# Editing a nanobody against a bacterial glycosyl transferase family 28 C-terminal domain-containing protein

Target sequence: MIFVTVGSRNYPFDRLFKRLDALYEDGTLTESMFAQIGTSTYKPKNYDFKEFVSPEEFVELIEKADIVVTHGASGSIMKALNAGKKVIAVTRLEKYGEHINDHQIQNNEAFSSNKYVLMADLELDDLGECFKKIYNGTADIVPWENKDPLAIVKMIDKFIQENW

Starting nanobody, numbered sequentially along its chain: QVQLVESGGGLVQPGGSLRLSCVASGFTFRPFSINVMGWFRQAPGKEREGLSLIIDYPGTITSYSDSVKGRFTISRDNAKNTVYLQMNSLKPEDTAVYYCVAARLTPDDDYVYWGQGTQVTVSS

In silico complex, binder last:
Amino acid sequence: MIFVTVGSRNYPFDRLFKRLDALYEDGTLTESMFAQIGTSTYKPKNYDFKEFVSPEEFVELIEKADIVVTHGASGSIMKALNAGKKVIAVTRLEKYGEHINDHQIQNNEAFSSNKYVLMADLELDDLGECFKKIYNGTADIVPWENKDPLAIVKMIDKFIQENW
Amino acid sequence: QVQLVESGGGLVQPGGSLRLSCVASGFTFRPFSINVMGWFRQAPGKEREGLSLIIDYPGTITSYSDSVKGRFTISRDNAKNTVYLQMNSLKPEDTAVYYCVAARLTPDDDYVYWGQGTQVTVSS
Repeated sequence: MIFVTVGSRNYPFDRLFKRLDALYEDGTLTESMFAQIGTSTYKPKNYDFKEFVSPEEFVELIEKADIVVTHGASGSIMKALNAGKKVIAVTRLEKYGEHINDHQIQNNEAFSSNKYVLMADLELDDLGECFKKIYNGTADIVPWENKDPLAIVKMIDKFIQENW
Repeated sequence: QVQLVESGGGLVQPGGSLRLSCVASGFTFRPFSINVMGWFRQAPGKEREGLSLIIDYPGTITSYSDSVKGRFTISRDNAKNTVYLQMNSLKPEDTAVYYCVAARLTPDDDYVYWGQGTQVTVSS
């Protein structure tokens, strides 16, 4: 199962959900998906969705998933990684009205440069290829190790410094 | 509304001690998020330096920069929403404005809050 989650902030992420439908329509995706779409106005056609989930539902959906697709919130990414899931990080952009600023770019790049997530292109053009790399076992990602508290500290410290 | 208010700064002689406090009103620890409190400092003409963090991530992680390790101790009182920095064996190079920081990393977004800072001056 694929779990997609974009939080519940009052910013839509419709272009993600449209792109995911296109991947079902072209045959790239065939497995089941559940999407938490938040305040997005586009309604998925090829997969199940809900606007909001409880914290308990969020944990349950993470546990069920083989692949988690999530936006550039560190809390969402870290919870999926701590559950041992393969993560595709997608980026909300200010120019599309998806976030108040572009800080998700730097956040997703921090996880991706350490090979903890597979980061899709900012325009989502390679989202299908991200799924294929995971299915084929060719994704350039490494296990998330919470045994290395220095790595966690460095990422949080850098995030804090960048949000002055 | 989250507000961080530092106290305990001032003038101290080399080798002395100070204890900084930061009250984080409106910043409550939440389940299902990663909660962070800590201390940064900035000396005149220098970049802001991270000193110490307390991170609630499966278990509690405490960290110190090499420049303060063994001399400074961070602690937290969750009932009072307060974080402390005990500073011992102070040196003139510890002279800076000290900032309290709090962060919450959630599935929805990441949030960072800064205090206004408190001056620490170490001189004879």

All structures and binding changes here come from a model's prediction of each interface, not from measurement.

## Aspartate 108 to arginine, aspartate 109 to valine

Binder Asp108 hydrogen-bonds to target Ser8, and binder Asp109 forms a salt bridge with target Arg9. Say we make both edits: gain, loss, or no real change in binding?

A large predicted loss, so the starting nanobody remains the working design. The mutant cannot be placed reliably, but swapping two negative charges for a positive one near the target's arginine is a plausible cause.

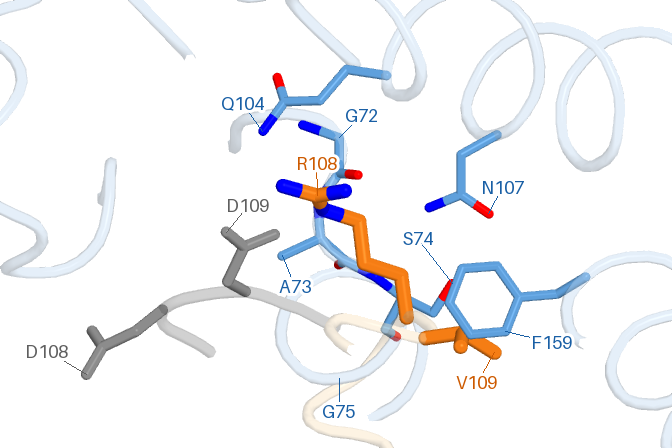
Aspartate 108 to arginine and aspartate 109 to valine, overlaid on the earlier pose, with old side chains gray, new ones orange, and target residues including Ser74 and Phe159 blue. Here and below, any dashes link polar atoms that lie close in one sampled model; only those that persist from model to model count as bonds in the text.

## Tyrosine 57 to aspartate, leucine 105 to isoleucine

Binder Tyr57 hydrogen-bonds to target Asn82 and Trp144, while binder Leu105 lies against target Ser74, Met78, Ile156 and Phe159. Are these edits tolerated without loss of affinity?

No, predicted affinity falls, and neither is kept. The aspartate finds no lasting partner and the isoleucine misses target Ile156; either could be responsible.

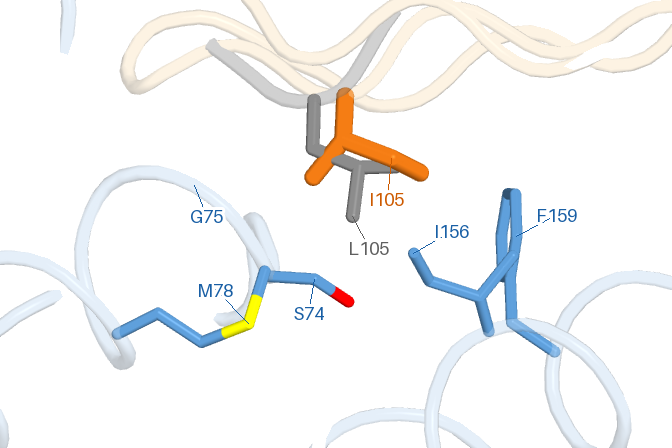
Leucine 105 to isoleucine beside target Met78, Ile156 and Phe159.

## Serine 33 to glutamate, leucine 105 to lysine, aspartate 110 to leucine

Binder Ser33 grazes target Lys79, binder Leu105 covers a mostly hydrophobic patch, and binder Asp110 hydrogen-bonds to target Ser74 and Asn107. Should we expect this mutant to keep, gain or lose binding?

It is expected to lose heavily and is discarded. No reliable pose emerges, though burying a charge while removing hydrogen bonds would probably be costly.

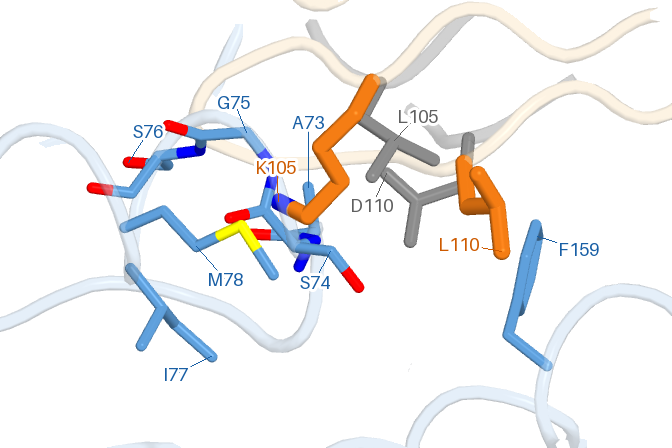
Leucine 105 to lysine and aspartate 110 to leucine, overlaid on the earlier pose near target Ser74, Met78 and Phe159.

## Isoleucine 34 to valine, valine 112 to alanine

Binder Ile34 touches target Met78, and binder Val112 meets target Phe159 and Asn163. What do you predict for complex formation?

It is predicted to be strongly favoured, and this mutant becomes the working design. Both smaller side chains touch less, but binder Thr106 gains a backbone hydrogen bond to target Gly75. Trimming may let the loops settle better.

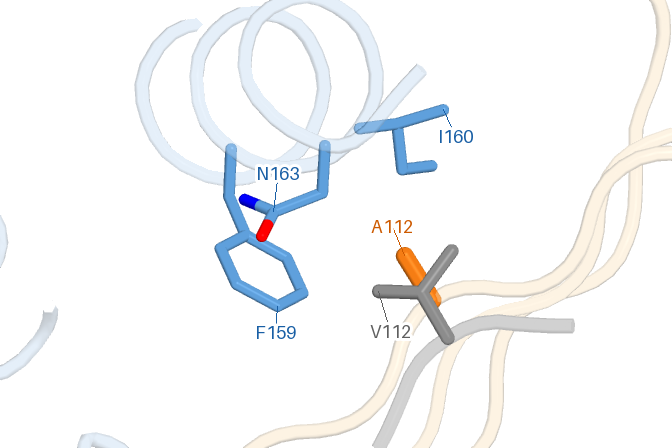
Valine 112 to alanine near target Phe159, Ile160 and Asn163.

## Proline 31 to isoleucine, phenylalanine 32 to aspartate, leucine 105 to phenylalanine

Binder Pro31 has no stable contact, binder Phe32 rests on target Pro55 and Val59, and binder Leu105 occupies the hydrophobic patch. Say we replace all three: gain, loss, or no real change?

A predicted gain, and all three are carried forward. The isoleucine reaches target Pro55, Glu56 and Val59, the aspartate touches target Pro55 and Phe58, and the phenylalanine covers target Met78, Ile156 and Phe159. Added nonpolar packing may help, though no edit can be credited alone.

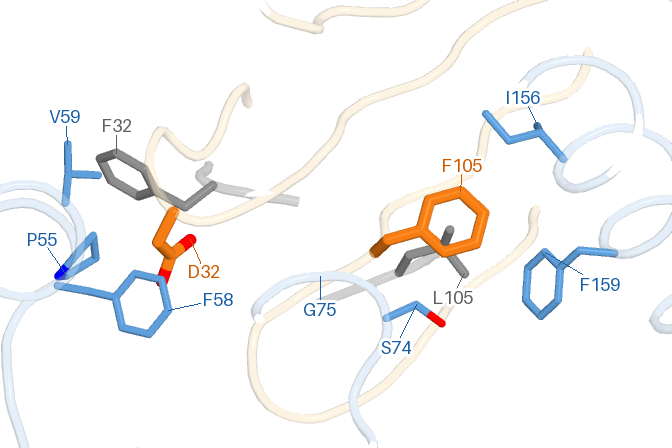
Leucine 105 to phenylalanine and phenylalanine 32 to aspartate, with target Pro55, Phe58, Ile156 and Phe159.

## Valine 34 to tyrosine, proline 58 to glutamine, aspartate 109 to tyrosine

Binder Val34, Pro58 and Asp109 meet target Met78, Asn82 and Arg9, respectively. Does affinity survive these edits?

No, predicted affinity drops sharply, and the working design stands. Binder Tyr34 and Gln58 both hydrogen-bond to target Asn82, but binder Tyr109 merely leans on target Arg9. The lost salt bridge or added bulk may outweigh the new bonds.

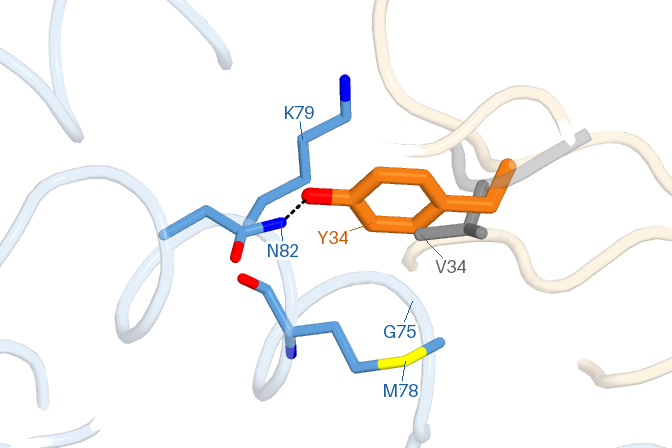
Valine 34 to tyrosine beside target Met78, Lys79 and Asn82.

## Tyrosine 57 to isoleucine, proline 107 to tryptophan

Binder Tyr57 hydrogen-bonds to target Asn82 and Trp144, and binder Pro107 sits against target Phe58. Is this mutant likely to keep, gain or lose binding?

It is predicted to gain, and both edits join the working design. The isoleucine contacts target Met78 and bonds through its backbone to target Asn82, while the tryptophan spans target Ser54, Pro55 and Phe58. Broader packing may repay the loss of tyrosine's bonds.

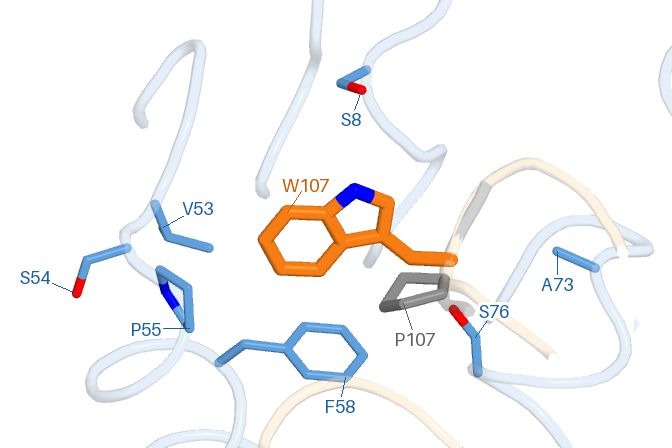
Proline 107 to tryptophan beside target Ser54, Pro55 and Phe58.

## Phenylalanine 105 to alanine, threonine 106 to valine

Binder Phe105 now contacts target Ser74, Ile156 and Phe159, and binder Thr106 pairs backbones with target Gly75. How will complex formation respond?

It is predicted to be strongly disfavoured, so both edits are dropped. The alanine only brushes target Ser74 and Gly75, and the backbone bond disappears. Uncovering the hydrophobic patch probably contributes.

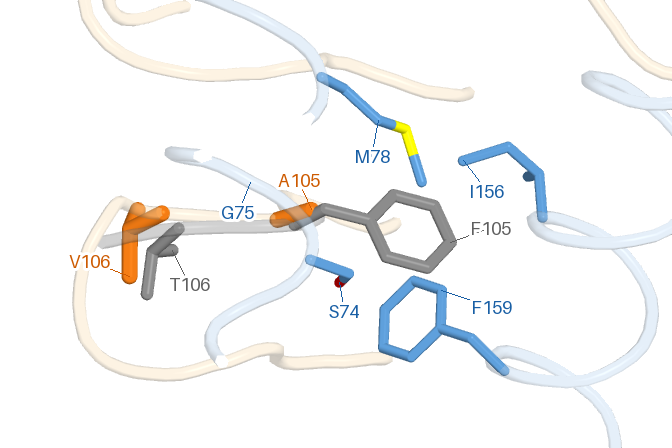
Phenylalanine 105 to alanine and threonine 106 to valine near target Gly75, Ile156 and Phe159.

## Threonine 106 to isoleucine, tryptophan 107 to tyrosine, alanine 112 to glutamine

Binder Thr106, Trp107 and Ala112 engage target Gly75, the Pro55 region and Phe159, respectively. Suppose we build this mutant: gain, loss, or little change?

A large predicted loss, and nothing is kept. Without a trustworthy pose, contacts cannot explain why.

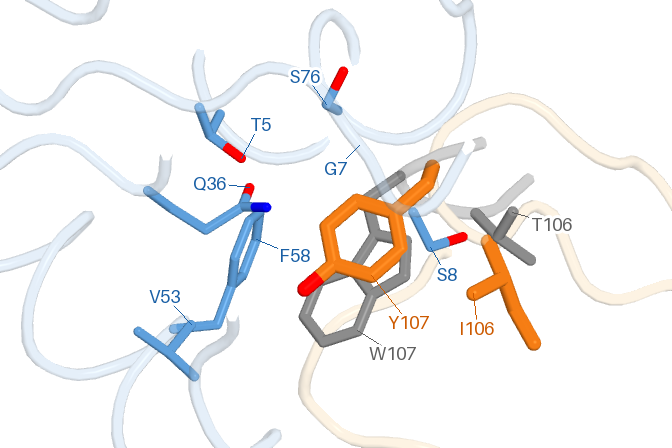
Tryptophan 107 to tyrosine and threonine 106 to isoleucine, with target Gly7, Phe58 and Ser76.

## Proline 58 to asparagine, phenylalanine 105 to valine

Binder Pro58 lies against target Lys79, and binder Phe105 bridges target Ile156 and Phe159. Is this pair of edits tolerated?

No, computed affinity falls steeply, and the working design stays. The asparagine hydrogen-bonds to target Lys79, but the valine misses target Ile156, suggesting it is too short.

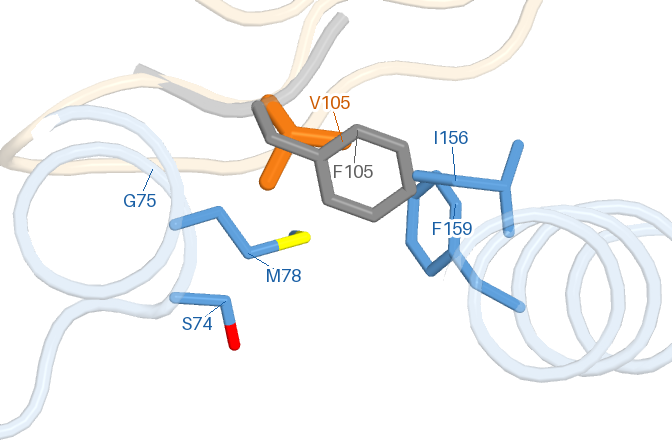
Phenylalanine 105 to valine beside target Ser74, Ile156 and Phe159.

## Phenylalanine 105 to tyrosine, tryptophan 107 to tyrosine

Binder Phe105 touches target Ile156 and Phe159, while binder Trp107 covers target Ser54, Pro55 and Phe58. Would you expect binding to hold, rise or fall?

It is expected to fall a long way, and the mutant is set aside. Binder Tyr105 trades target Phe159 for Met78, and binder Tyr107 trades target Ser54 and Pro55 for Gly7. Aromatic character alone appears insufficient.

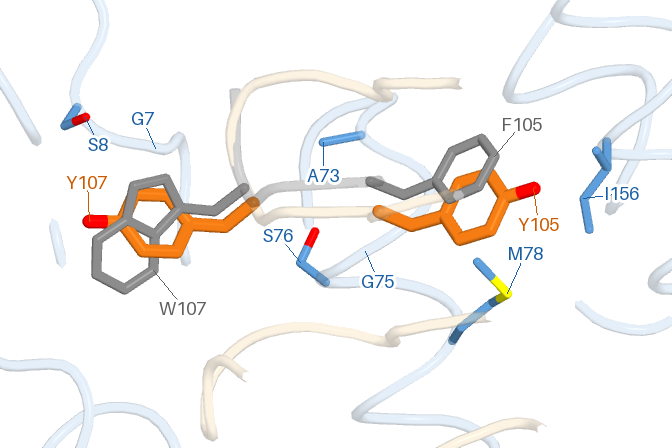
Phenylalanine 105 to tyrosine and tryptophan 107 to tyrosine near target Gly7, Met78 and Ile156.

## Isoleucine 31 to proline, alanine 112 to valine

Binder Ile31 contacts target Pro55, Glu56 and Val59, and binder Ala112 touches target Phe159. What happens to complex formation with both starting residues restored?

It is predicted to be disfavoured, so neither returns. The proline loses target Glu56 and Val59, and the valine shifts to target Ile160 and Asn163. This suggests that at least one of the earlier edits here matters.

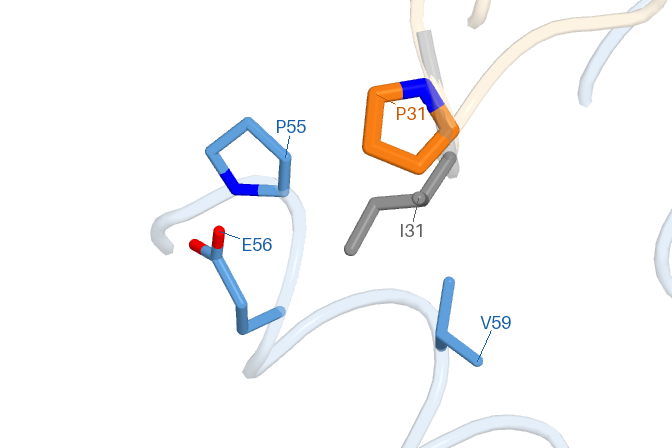
Isoleucine 31 to proline beside target Pro55, Glu56 and Val59.

## Isoleucine 57 to valine, phenylalanine 105 to asparagine

Binder Ile57 meets target Met78 and Asn82, and binder Phe105 covers the hydrophobic patch. Say we introduce both edits: gain, loss, or neither?

A large predicted loss, leaving the working design unchanged. The valine touches only target Asn82, and the asparagine only target Met78. A small polar amide probably suits the patch poorly.

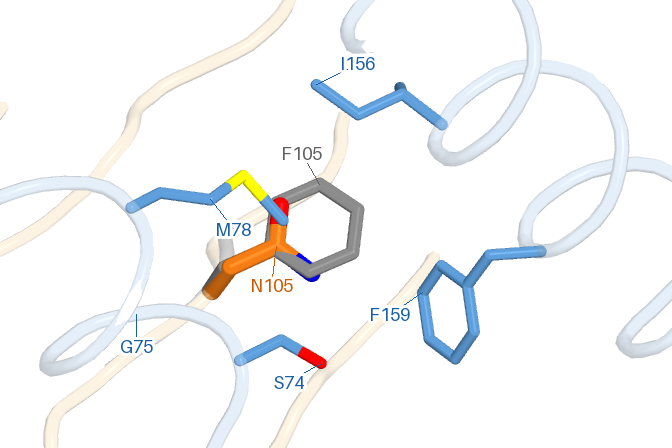
Phenylalanine 105 to asparagine near target Met78, Ile156 and Phe159.

## Phenylalanine 105 to valine, aspartate 108 to tyrosine

Binder Phe105 reaches target Ile156, and binder Asp108 hydrogen-bonds to target Ser8 and Arg9. Can both change at no cost in affinity?

No, modelled affinity is much lower, and neither edit stays. The valine again misses target Ile156, while the tyrosine rests on target Gly7 and Ser8 without hydrogen bonds. Both losses may contribute.

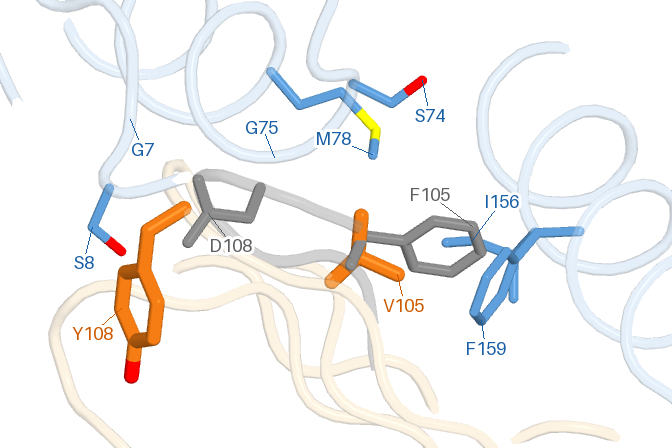
Aspartate 108 to tyrosine and phenylalanine 105 to valine, with target Gly7, Ser8, Ile156 and Phe159.

## Aspartate 32 to glutamine, threonine 106 to arginine, tryptophan 107 to asparagine

Binder Asp32 and Trp107 both touch target Pro55, and binder Thr106 bonds to target Gly75. Is binding likely to be kept, gained or lost?

A heavy loss is predicted, and the mutant is discarded. The glutamine and arginine preserve those contacts, while the asparagine hydrogen-bonds to target Thr5, His71 and Ser76 but leaves target Ser54 and Pro55. Polar bonds may not replace a broad ring's packing.

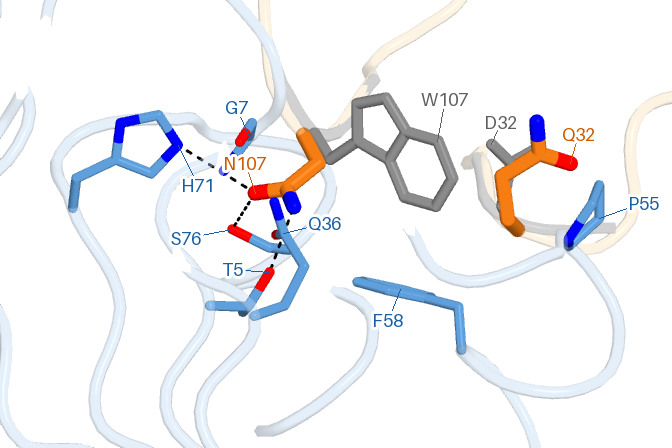
Tryptophan 107 to asparagine and aspartate 32 to glutamine near target Thr5, Pro55, His71 and Ser76.

## Aspartate 32 to serine, alanine 103 to serine, phenylalanine 105 to valine

Binder Asp32 touches target Pro55, binder Ala103 meets target Ile160, and binder Phe105 covers target Ile156 and Phe159. What is your forecast for complex formation?

It is predicted to be strongly disfavoured, and the working design holds. Binder Ser32 keeps its partner, but the other two positions lose those hydrophobic contacts, probably loosening the hold on that target helix.

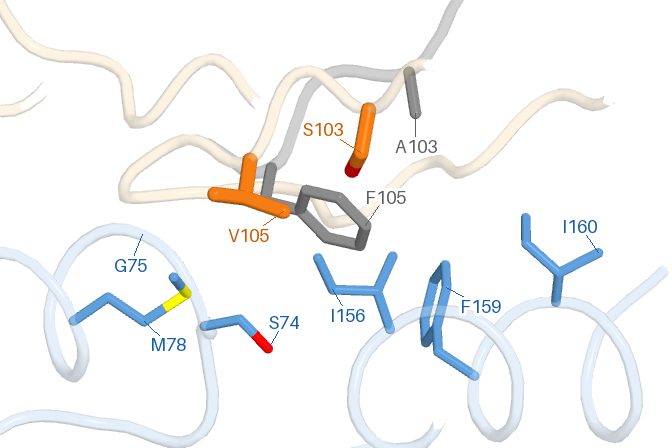
Phenylalanine 105 to valine and alanine 103 to serine beside target Ile156, Phe159 and Ile160.

## Isoleucine 31 to proline, alanine 103 to leucine, tryptophan 107 to proline

Binder Ile31 and Trp107 cover the surface around target Pro55, and binder Ala103 touches target Ile160. Suppose all three change: gain, loss, or no real difference?

A large predicted loss, so none is adopted. The leucine adds target Phe159, but the prolines give up target Ser54, Glu56 and Val59, which may cost more.

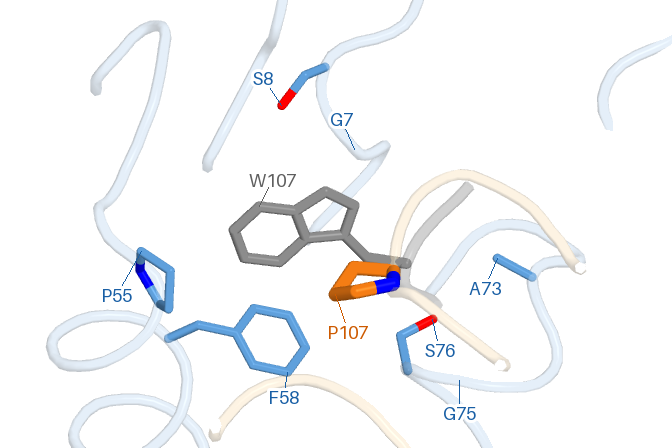
Tryptophan 107 to proline near target Pro55 and Phe58.

## Aspartate 108 to asparagine, alanine 112 to leucine

Binder Asp108 hydrogen-bonds to target Ser8 and Arg9, and binder Ala112 sits against target Phe159. Are these edits tolerated with affinity intact?

No, predicted affinity declines, and both are dropped. The asparagine keeps the hydrogen bonds and the leucine adds target Ile160 and Asn163, so their contacts do not explain it. Lost charge or crowding might.

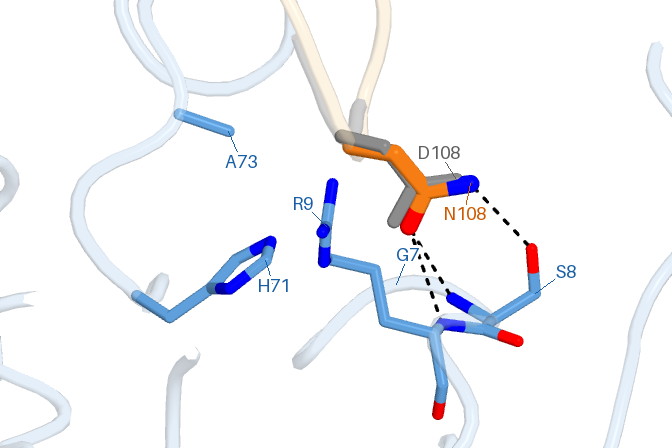
Aspartate 108 to asparagine beside target Gly7, Ser8 and Arg9.

## What this target wants from a binder

The best design carries Ile31, Asp32, Val34, Ile57, Phe105, Trp107 and Ala112, and is predicted to bind far better than the start.

Its sequence: QVQLVESGGGLVQPGGSLRLSCVASGFTFRIDSVNVMGWFRQAPGKEREGLSLIIDIPGTITSYSDSVKGRFTISRDNAKNTVYLQMNSLKPEDTAVYYCVAARFTWDDDYAYWGQGTQVTVSS

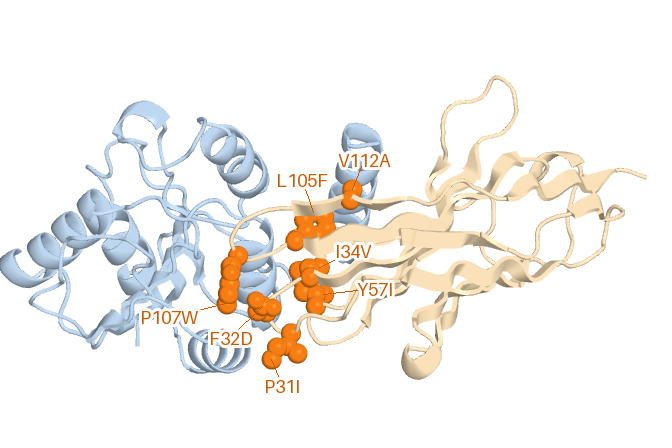
The final complex, with the target pale blue, the binder pale orange and changed side chains as orange spheres.

Every mutant combines edits, so preferences at single positions are inferences. The predictions favour broad hydrophobic packing: binder Phe105 on target Ile156 and Phe159, binder Trp107 and Ile31 around target Pro55, and binder Ile57 on target Met78. The binder's unedited Phe40, Val101 and Trp114 cover the target's C-terminal end.

They also favour aspartates at binder positions 108 to 110, facing target Ser8, Arg9 and Ser74, a backbone bond from binder Thr106 to target Gly75, and small side chains at binder positions 34 and 112. They argue against small or polar replacements at binder 105 and 107, removing those aspartates, and trading packing for extra hydrogen bonds.